User: How can a small protein grip a surface where oily and aromatic side chains lie among charged ones, without burying a charge that has no partner? The target is a bacterial S1 motif domain-containing protein, and the binder is a 93-residue minibinder.

Target sequence: MLFIGKYNNLTILRDTSVGFFLGDVEGEEVLLPNKYKTDDMQIDDVIRVFVYNDSEDRPVATTETPKIVRNEFANLEVKDVSEHGAFLNWGLEKDLFVPFREQSTPMEIGEWYVVFLYLDQKTSRLIATTKLDRYLENERLLVKEGDEVDLIVWKKTDLGYNVVVNQFHKGLIYANEVFKPIAIGESLKGYVKKIRDENRLDISLEKQGYENVVEPTAQRILDDLKKNNGYLNLSDSSAPEDINRQLGISKKVFKKAIGGLYKQGLIRIAEDGIYSLGED

Starting binder: SEAEEFLKKIKAVKTAKEMREAFYEFLDIIKDEPEKYAEEKLEFALALIERYKEVEQELKEGEKLPPPGAYIKLFRDVLSPDEYDDASNKYYN

Predicted complex (target, then binder):
């Protein structure tokens, strides 16, 4: 069976004037055009190719890397807009189509949007949508509090940022808990901070649990102390906004980190700041 | 038997929602009563993976399944290492 909009492992069956014909175990065939041939490809080789429908709705294979595959979310650039919808940079010769009915807001050339790619069963066409809520599911969570998760920052709201979590769940990063710049469409790691009523996910950009957050943050503080001749003008009495501005972390994380360094004998804590005790 | 009934339920799944519910029911049954289906749980896992592949090809507008790795990862909680390897290989091969 040919998997449209996905990678397939297919056998090179024959070399023709237009390219290789590739086959699956069931005898279904697809063309790999001449432009994708390499000298190390031979008849009977099994190769990994992406299969999609060309502009005439016929399957075609490519060795190019698509920017999105079927059943995935990704941040893509609009290359063109027509009277039928928007066309996204897929990384392939064919652009990826977003019909107007699939646009949550009008899409503009040169702008980037987080989209989901699906196969329209009625037309057998691969279609992208910005209406992501239909494809985010929290009825039963596949994650637990403290889990590291993959995020795509989907949109800004009054509360903060809605994110796509592990390609399946919807999450929220509160604005007042964002301590470093993040951008719409950015992919990054995060952590499940709290699971609320109706399985709503609160996401943090910092690891939950003091041991891991303290160690990397503690090292960063030691590095900053070294750069500043053993002194930083931040202490456990500093305002949270000052700590966030200088270090990009919460006051809670900062206090845990300096507490650990203090116990190790690496710093002293004074009203005017913190001081290195080591000669490193 | 109850095992045969559950296997038939897995093979009869048609929608994305039914597919997700079948995975959840499997995980819940094995977690709650780990000895009840000790001999059958690999067969259930393999049937779930096979049906997942079929349902994924027939997804309708508005339907979504989680990435297959999300379910396979959860099998570590309920399958032995050898059973987990078998289930993982069935999906990726």
């Amino acid at each position: 069976m040919l998997f449209i909009g996905k990678y397939n492992n297919l056998t090179i069956l024959r070399d023709t004037s237009v390219g290789f014909f590739l086959g699956d175990v069931e005898g279904e065939e697809v063309l790999l055009p001449n432009k994708y041939k390499t000298d190390d490809m031979q008849i009977d080789d099994v190769i990994r190719v992406f299969v999609y429908n060309d502009s005439e709705d016929r399957p075609v294979a490519t060795t190019e890397t698509p920017k999105i595959v079927r059943n995935e979310f990704a941040n893509l650039e609009v290359k063109d807009v027509s009277e039928h919808g928007a066309f996204l940079n897929w990384g392939l010769e064919k652009d990826l189509f977003v019909p107007f009915r699939e646009q949550s807001t009008p899409m503009e050339i040169g702008e980037w949007y987080v989209v989901f790619l699906y196969l329209d069963q009625k037309t057998s066409r691969l279609i992208a949508t910005t209406k992501l809520d239909r494809y985010l599911e929290n009825e039963r969570l596949l994650v637990k509090e403290g889990d590291e998760v993959d995020l795509i920052v989907w949109k800004k709201t009054d509360l903060g940022y809605n994110v796509v979590v592990n390609q399946f769940h919807k999450g929220l990063i509160y604005a007042n808990e964002v301590f470093k710049p993040i951008a719409i469409g950015e992919s990054l790691k995060g952590y499940v901070k709290k699971i609320r009523d109706e399985n709503r996910l609160d996401i943090s950009l910092e690891k939950q649990g003091y041991e891991n957050v303290v160690e990397p943050t503690a090292q960063r503080i030691l590095d900053d102390l070294k750069k500043n001749n053993g002194y930083l003008n931040l202490s456990d009495s500093s305002a949270p906004e000052d700590i966030n501005r200088q270090l990009g972390i919460s006051k809670k994380v900062f206090k845990k980190a300096i507490g650990g360094l203090y116990k190790q004998g690496l710093i002293r804590i004074a009203e005017d700041g913190i001081y290195s005790l080591g000669e490193d | 038997s109850e095992a045969e009934e559950f296997l038939k339920k897995i093979k009869a799944v048609k929608t994305a929602k039914e597919m997700r519910e079948a995975f959840y029911e499997f995980l819940d049954i094995i977690k709650d009563e780990p000895e009840k289906y000790a001999e059958e749980k690999l067969e259930f896992a393999l049937a779930l993976i096979e049906r997942y592949k079929e349902v994924e090809q027939e997804l309708k507008e508005g339907e979504k399944l989680p990435p297959p790795g999300a379910y396979i990862k959860l099998f570590r909680d309920v399958l032995s290492p050898d059973e987990y390897d078998d289930a993982s290989n069935k999906y990726y091969n």

Expert: It has to balance packing against the cost of pulling polar groups out of water. None of these binders has been made or assayed, so structures and binding outcomes alike are predictions. Each variant is compared with the parent sequence, the best design so far.

User: Does the E58N, L65Q variant retain, exceed or fall short of the parent's binding?

Expert: It is predicted to fall far short. Binder E58, ending helix 3, only grazes target R70 and Q121, while loop residue L65 makes a backbone hydrogen bond to target N71. The variant has no reliable bound structure. Glutamine could make the same backbone bond, so the contacts leave the loss unexplained.

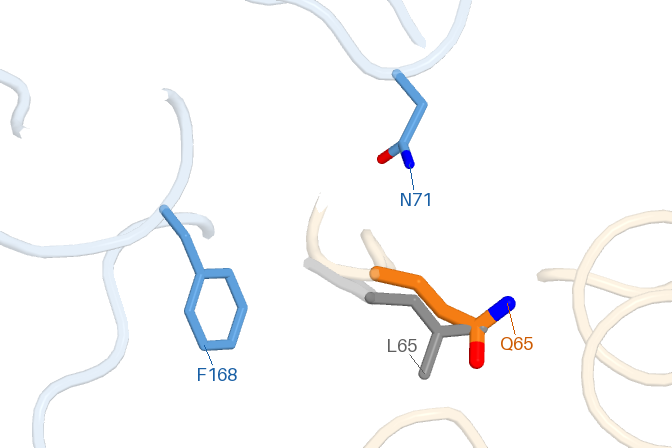
L65Q overlaid on the parent's pose near target N71 and F168, with the old side chain gray, the new one orange and target residues blue. Dashes in these pictures mark polar contacts in a single prediction; the discussion ignores those that don't recur across predictions.

User: True or false: the Y24R, D28F variant binds less tightly than the parent sequence.

Expert: True, predicted binding is much weaker. On binder helix 2, Y24 rests against target R140 and D28 forms a salt bridge with it. The variant cannot be placed confidently, plausibly because it removes that acid and brings a positive charge up to R140.

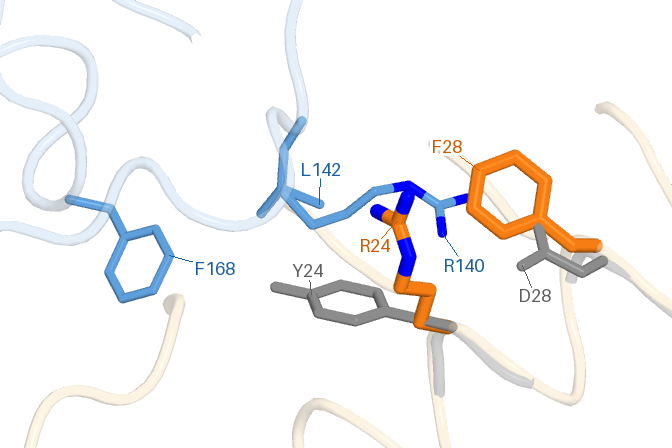
Y24R and D28F overlaid on the parent's pose near target R140, L142 and F168.

User: Do E61M and P67A leave affinity intact?

Expert: Yes, predicted affinity is about the same. In the binder's loop, M61 keeps E61's packing against target Y118, shedding both a salt bridge to target R134 and a like-charge approach to target E102. Those effects may cancel. A67 loses proline's contact with target Q167. Neither replacement is kept.

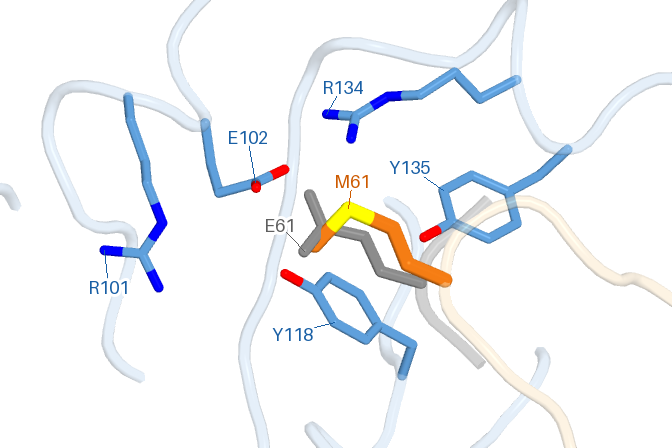
E61M near target E102, Y118 and R134.

User: Is the Q57N, E58G variant better, worse or the same?

Expert: Better, by prediction, and it becomes the parent sequence. Binder N57, on helix 3, still lies against target M1 and F3 and keeps the backbone hydrogen bond to R70, though not the one to Q121. Binder position 58 remains peripheral. No added contact explains the gain; glycine might ease the turn out of the helix.

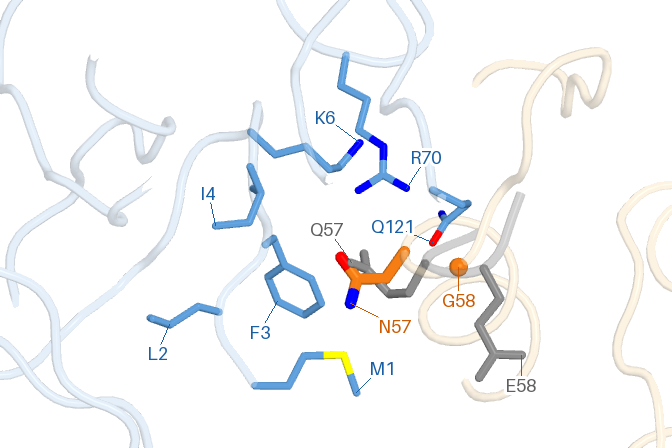
Q57N and E58G near target M1, F3, R70 and Q121.

User: With Y52L and N57D, does binding match, exceed or fall short of the parent's?

Expert: It falls far short in the model. Binder position 52 has no stable target contact either way. D57 keeps the backbone bond to target R70 but loses the packing against M1 and F3, perhaps because a carboxylate is costly to bury beside nonpolar groups.

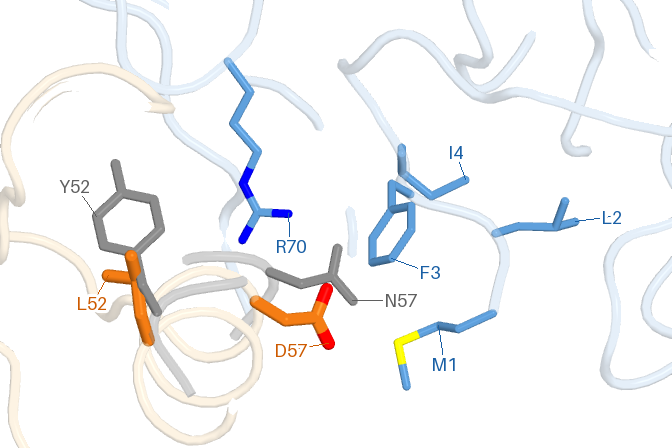
N57D and Y52L, shown with target M1, F3 and R70.

User: True or false: E56K with E61R weakens binding.

Expert: True, and the predicted loss is large. The parent pairs binder E56 with target K6 and binder E61 with target R134. Reversing both charges could turn these salt bridges into repulsions, though there is no dependable model of the new complex.

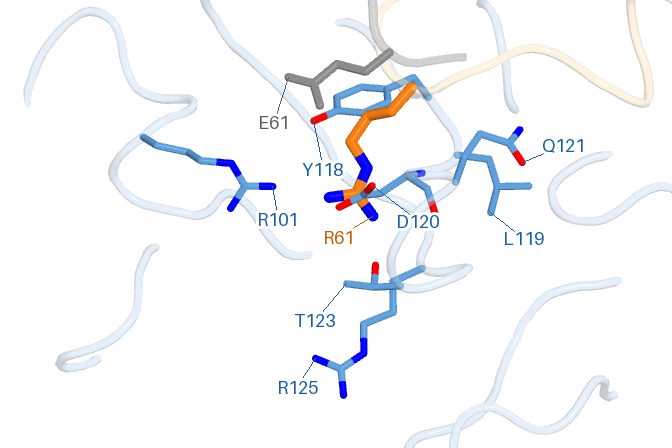
E61R overlaid on the parent's pose near target R101, Y118 and D120.

User: Does affinity survive L59F and K64S?

Expert: No, computed affinity drops sharply. Binder L59 makes a backbone hydrogen bond to target Q121. Binder K64 lies among target F73, F116, Y135 and F168 and hydrogen-bonds to the backbone of Q167. The variant's placement is uncertain. Serine may be too short and polar for those rings, but F59 could also contribute.

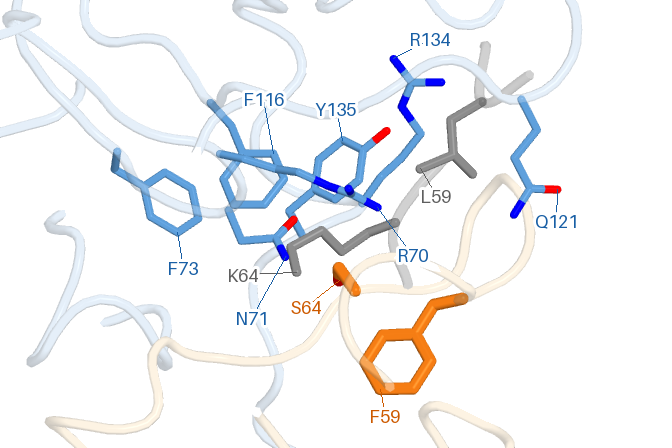
K64S and L59F near target F73, F116, Q121 and Y135.

User: Is the N57D, L59E variant better than the parent, worse or the same?

Expert: Far worse, as predicted. The parent's N57 touches target M1 and F3, and its L59 has the backbone bond to target Q121. No trustworthy pose emerges for the variant. Two more acids near that nonpolar patch may be hard to accommodate.

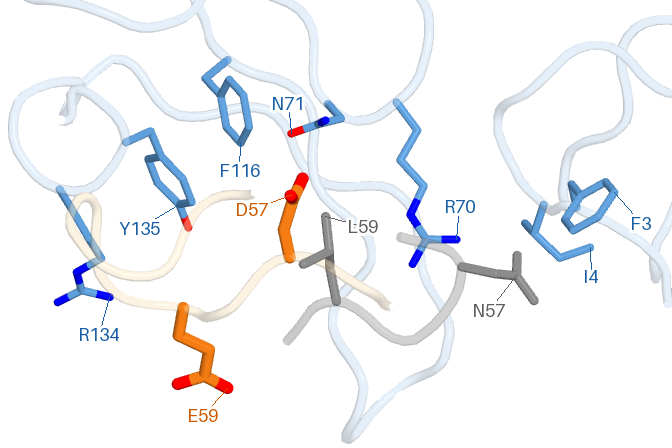
N57D and L59E overlaid on the parent's pose near target F3, R70 and F116.

User: Does the N57F, K64V variant retain, exceed or fall short of the parent's binding?

Expert: It is expected to retain it. Binder F57 preserves the contacts with target M1, F3 and R70. V64 packs against target Y135, E137 and F168 but gives up F73, F116 and the Q167 bond, while binder E56 gains packing against target K6. Position 64 apparently can do without a charge. The parent sequence stays.

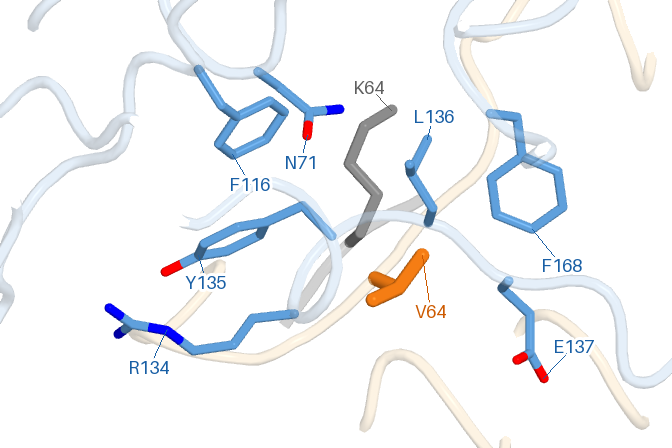
K64V near target Y135, E137 and F168.

User: True or false: the K17Y, A70L variant binds less tightly.

Expert: True, modelled binding is weaker. Binder K17 brushes target E139, whereas Y17 finds no lasting partner. On helix 4, A70 hardly reaches target L142, while L70 packs against L142 and N166. Binder E56 and N57 also gain contacts with target K6 and Q121, respectively. These additions do not explain a decline; losing a positive charge near E139 might.

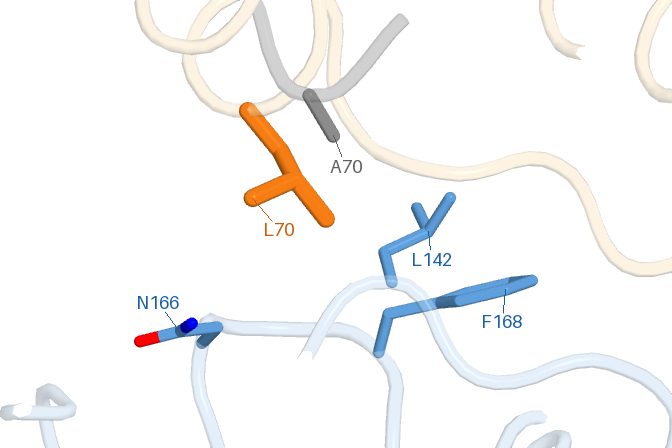
A70L near target L142, N166 and F168.

User: Do Y24W and E61P leave affinity unchanged?

Expert: No, predicted affinity rises greatly, and this variant becomes the parent sequence. Binder W24 lies against target R140 and L142, as Y24 does in the previous parent, and its larger ring may cover them better. P61 keeps the contact with target Y118, drops both the R134 salt bridge and the E102 repulsion, and may stiffen the loop. Binder N57 gains a backbone bond to target Q121. Neither replacement can be credited alone.

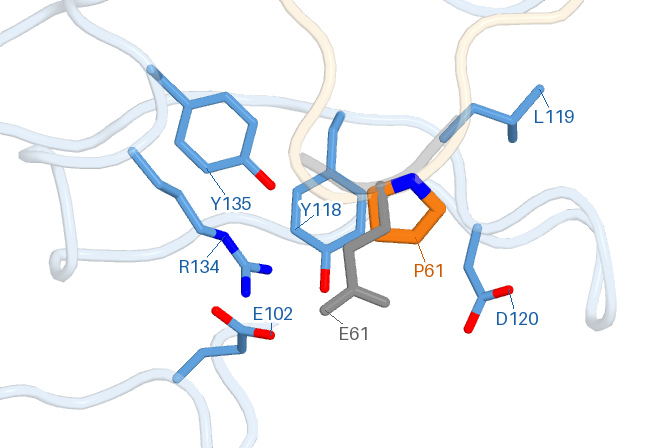
E61P near target E102, Y118 and R134.

User: Is the K31F, K64V variant better, worse or the same?

Expert: About the same in the prediction, so neither replacement is carried forward. Binder position 31 makes no steady contact before or after. Of lysine's target partners, V64 keeps only Y135 and F168. Binder R20 gains packing against target E137, while binder E56 and L65 lose their backbone bonds to target R70 and N71.

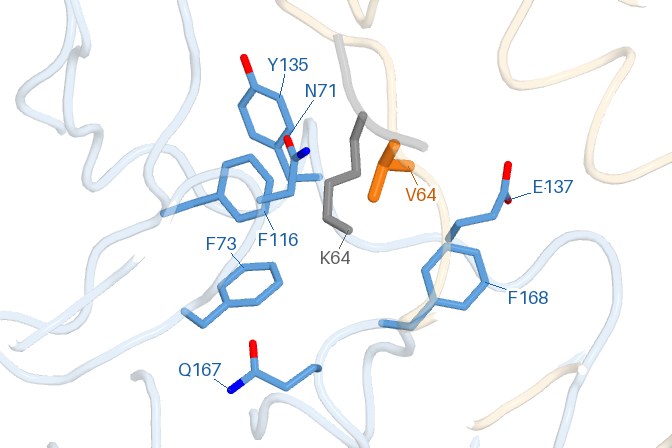
K64V near target N71, F73, Y135 and F168.

User: With W24F and K31F, does binding match, exceed or fall short of the parent's?

Expert: Computed binding falls far short. Binder F24 still meets target R140 and L142, and F31 has no steady partner. Elsewhere, binder K17 loses a salt bridge to target E139, K64 loses packing against target N71 and F73, and N93 gains a backbone bond to target N9. Since K31F is tolerated alongside K64V, suspicion falls on F24, which lacks tryptophan's breadth and polar NH.

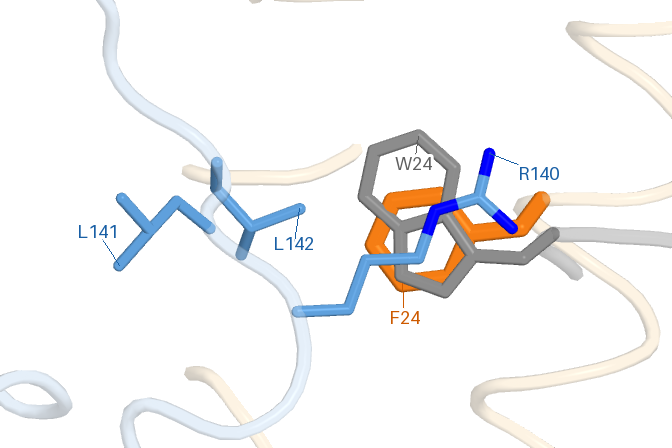
W24F near target R140, L141 and L142.

User: True or false: G58S with L65M weakens binding.

Expert: True, it is predicted to bind less tightly. Binder S58 skims target R70 and Q121 as glycine does, and M65 keeps the backbone bond to target N71. The contacts offer no explanation.

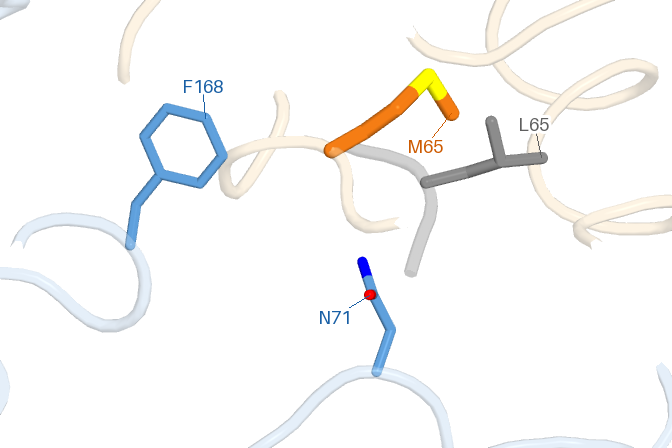
L65M near target N71 and F168.

User: Do K64V and A70N leave affinity intact?

Expert: Yes, modelled affinity is roughly equal. Binder V64 again keeps only target Y135 and F168. N70 reaches farther than alanine, packing against target L142 and hydrogen-bonding to the backbone of N166, without a net gain. The parent sequence stays.

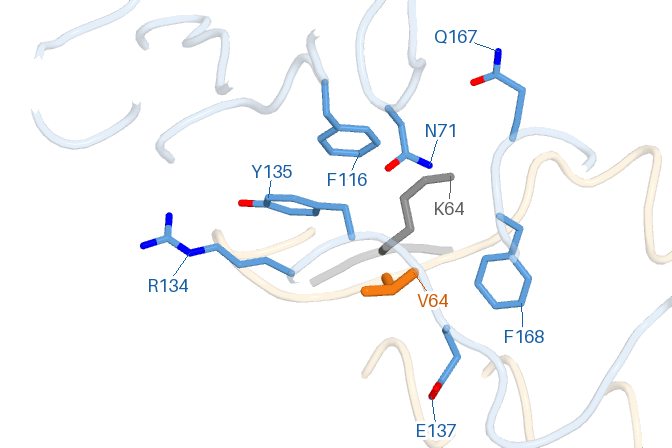
K64V near target F116, Y135 and F168.

User: Which design is best overall?

Expert: The one carrying Y24W, Q57N, E58G and E61P, which is predicted to bind far better than the starting binder, with a confidently modelled interface.

Final binder: SEAEEFLKKIKAVKTAKEMREAFWEFLDIIKDEPEKYAEEKLEFALALIERYKEVENGLKPGEKLPPPGAYIKLFRDVLSPDEYDDASNKYYN

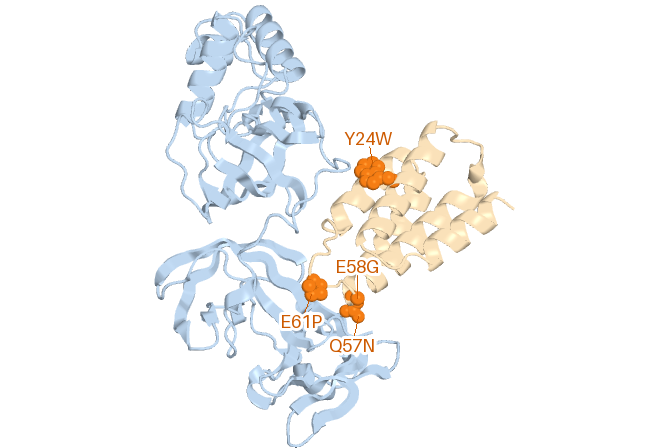
The final complex, with the target pale blue, the binder pale orange and side chains that differ from the start as orange spheres.

User: What does this target want from a binder?

Expert: The predictions favor a broad aromatic side chain at binder position 24, against target R140 and L142, together with proline at 61, against target Y118. They favor an uncharged residue at 57 beside target M1 and F3, followed by glycine. Position 64 appears to need hydrocarbon against target Y135 and F168, which lysine or valine supplies. Binder P66 and Y71 add packing around target L142, and backbone hydrogen bonds secure the end of helix 3 and the following loop.

Around these contacts, the favored design pairs binder K17, R20, D28 and E56 with target E139, E137, R140 and K6, respectively.

The predictions disfavor aspartate at 57, serine at 64, phenylalanine at 24 and positive charges facing the target's basic residues, and extra contacts at 70 bring no evident benefit. Because every variant combines replacements, each single-position preference remains an inference.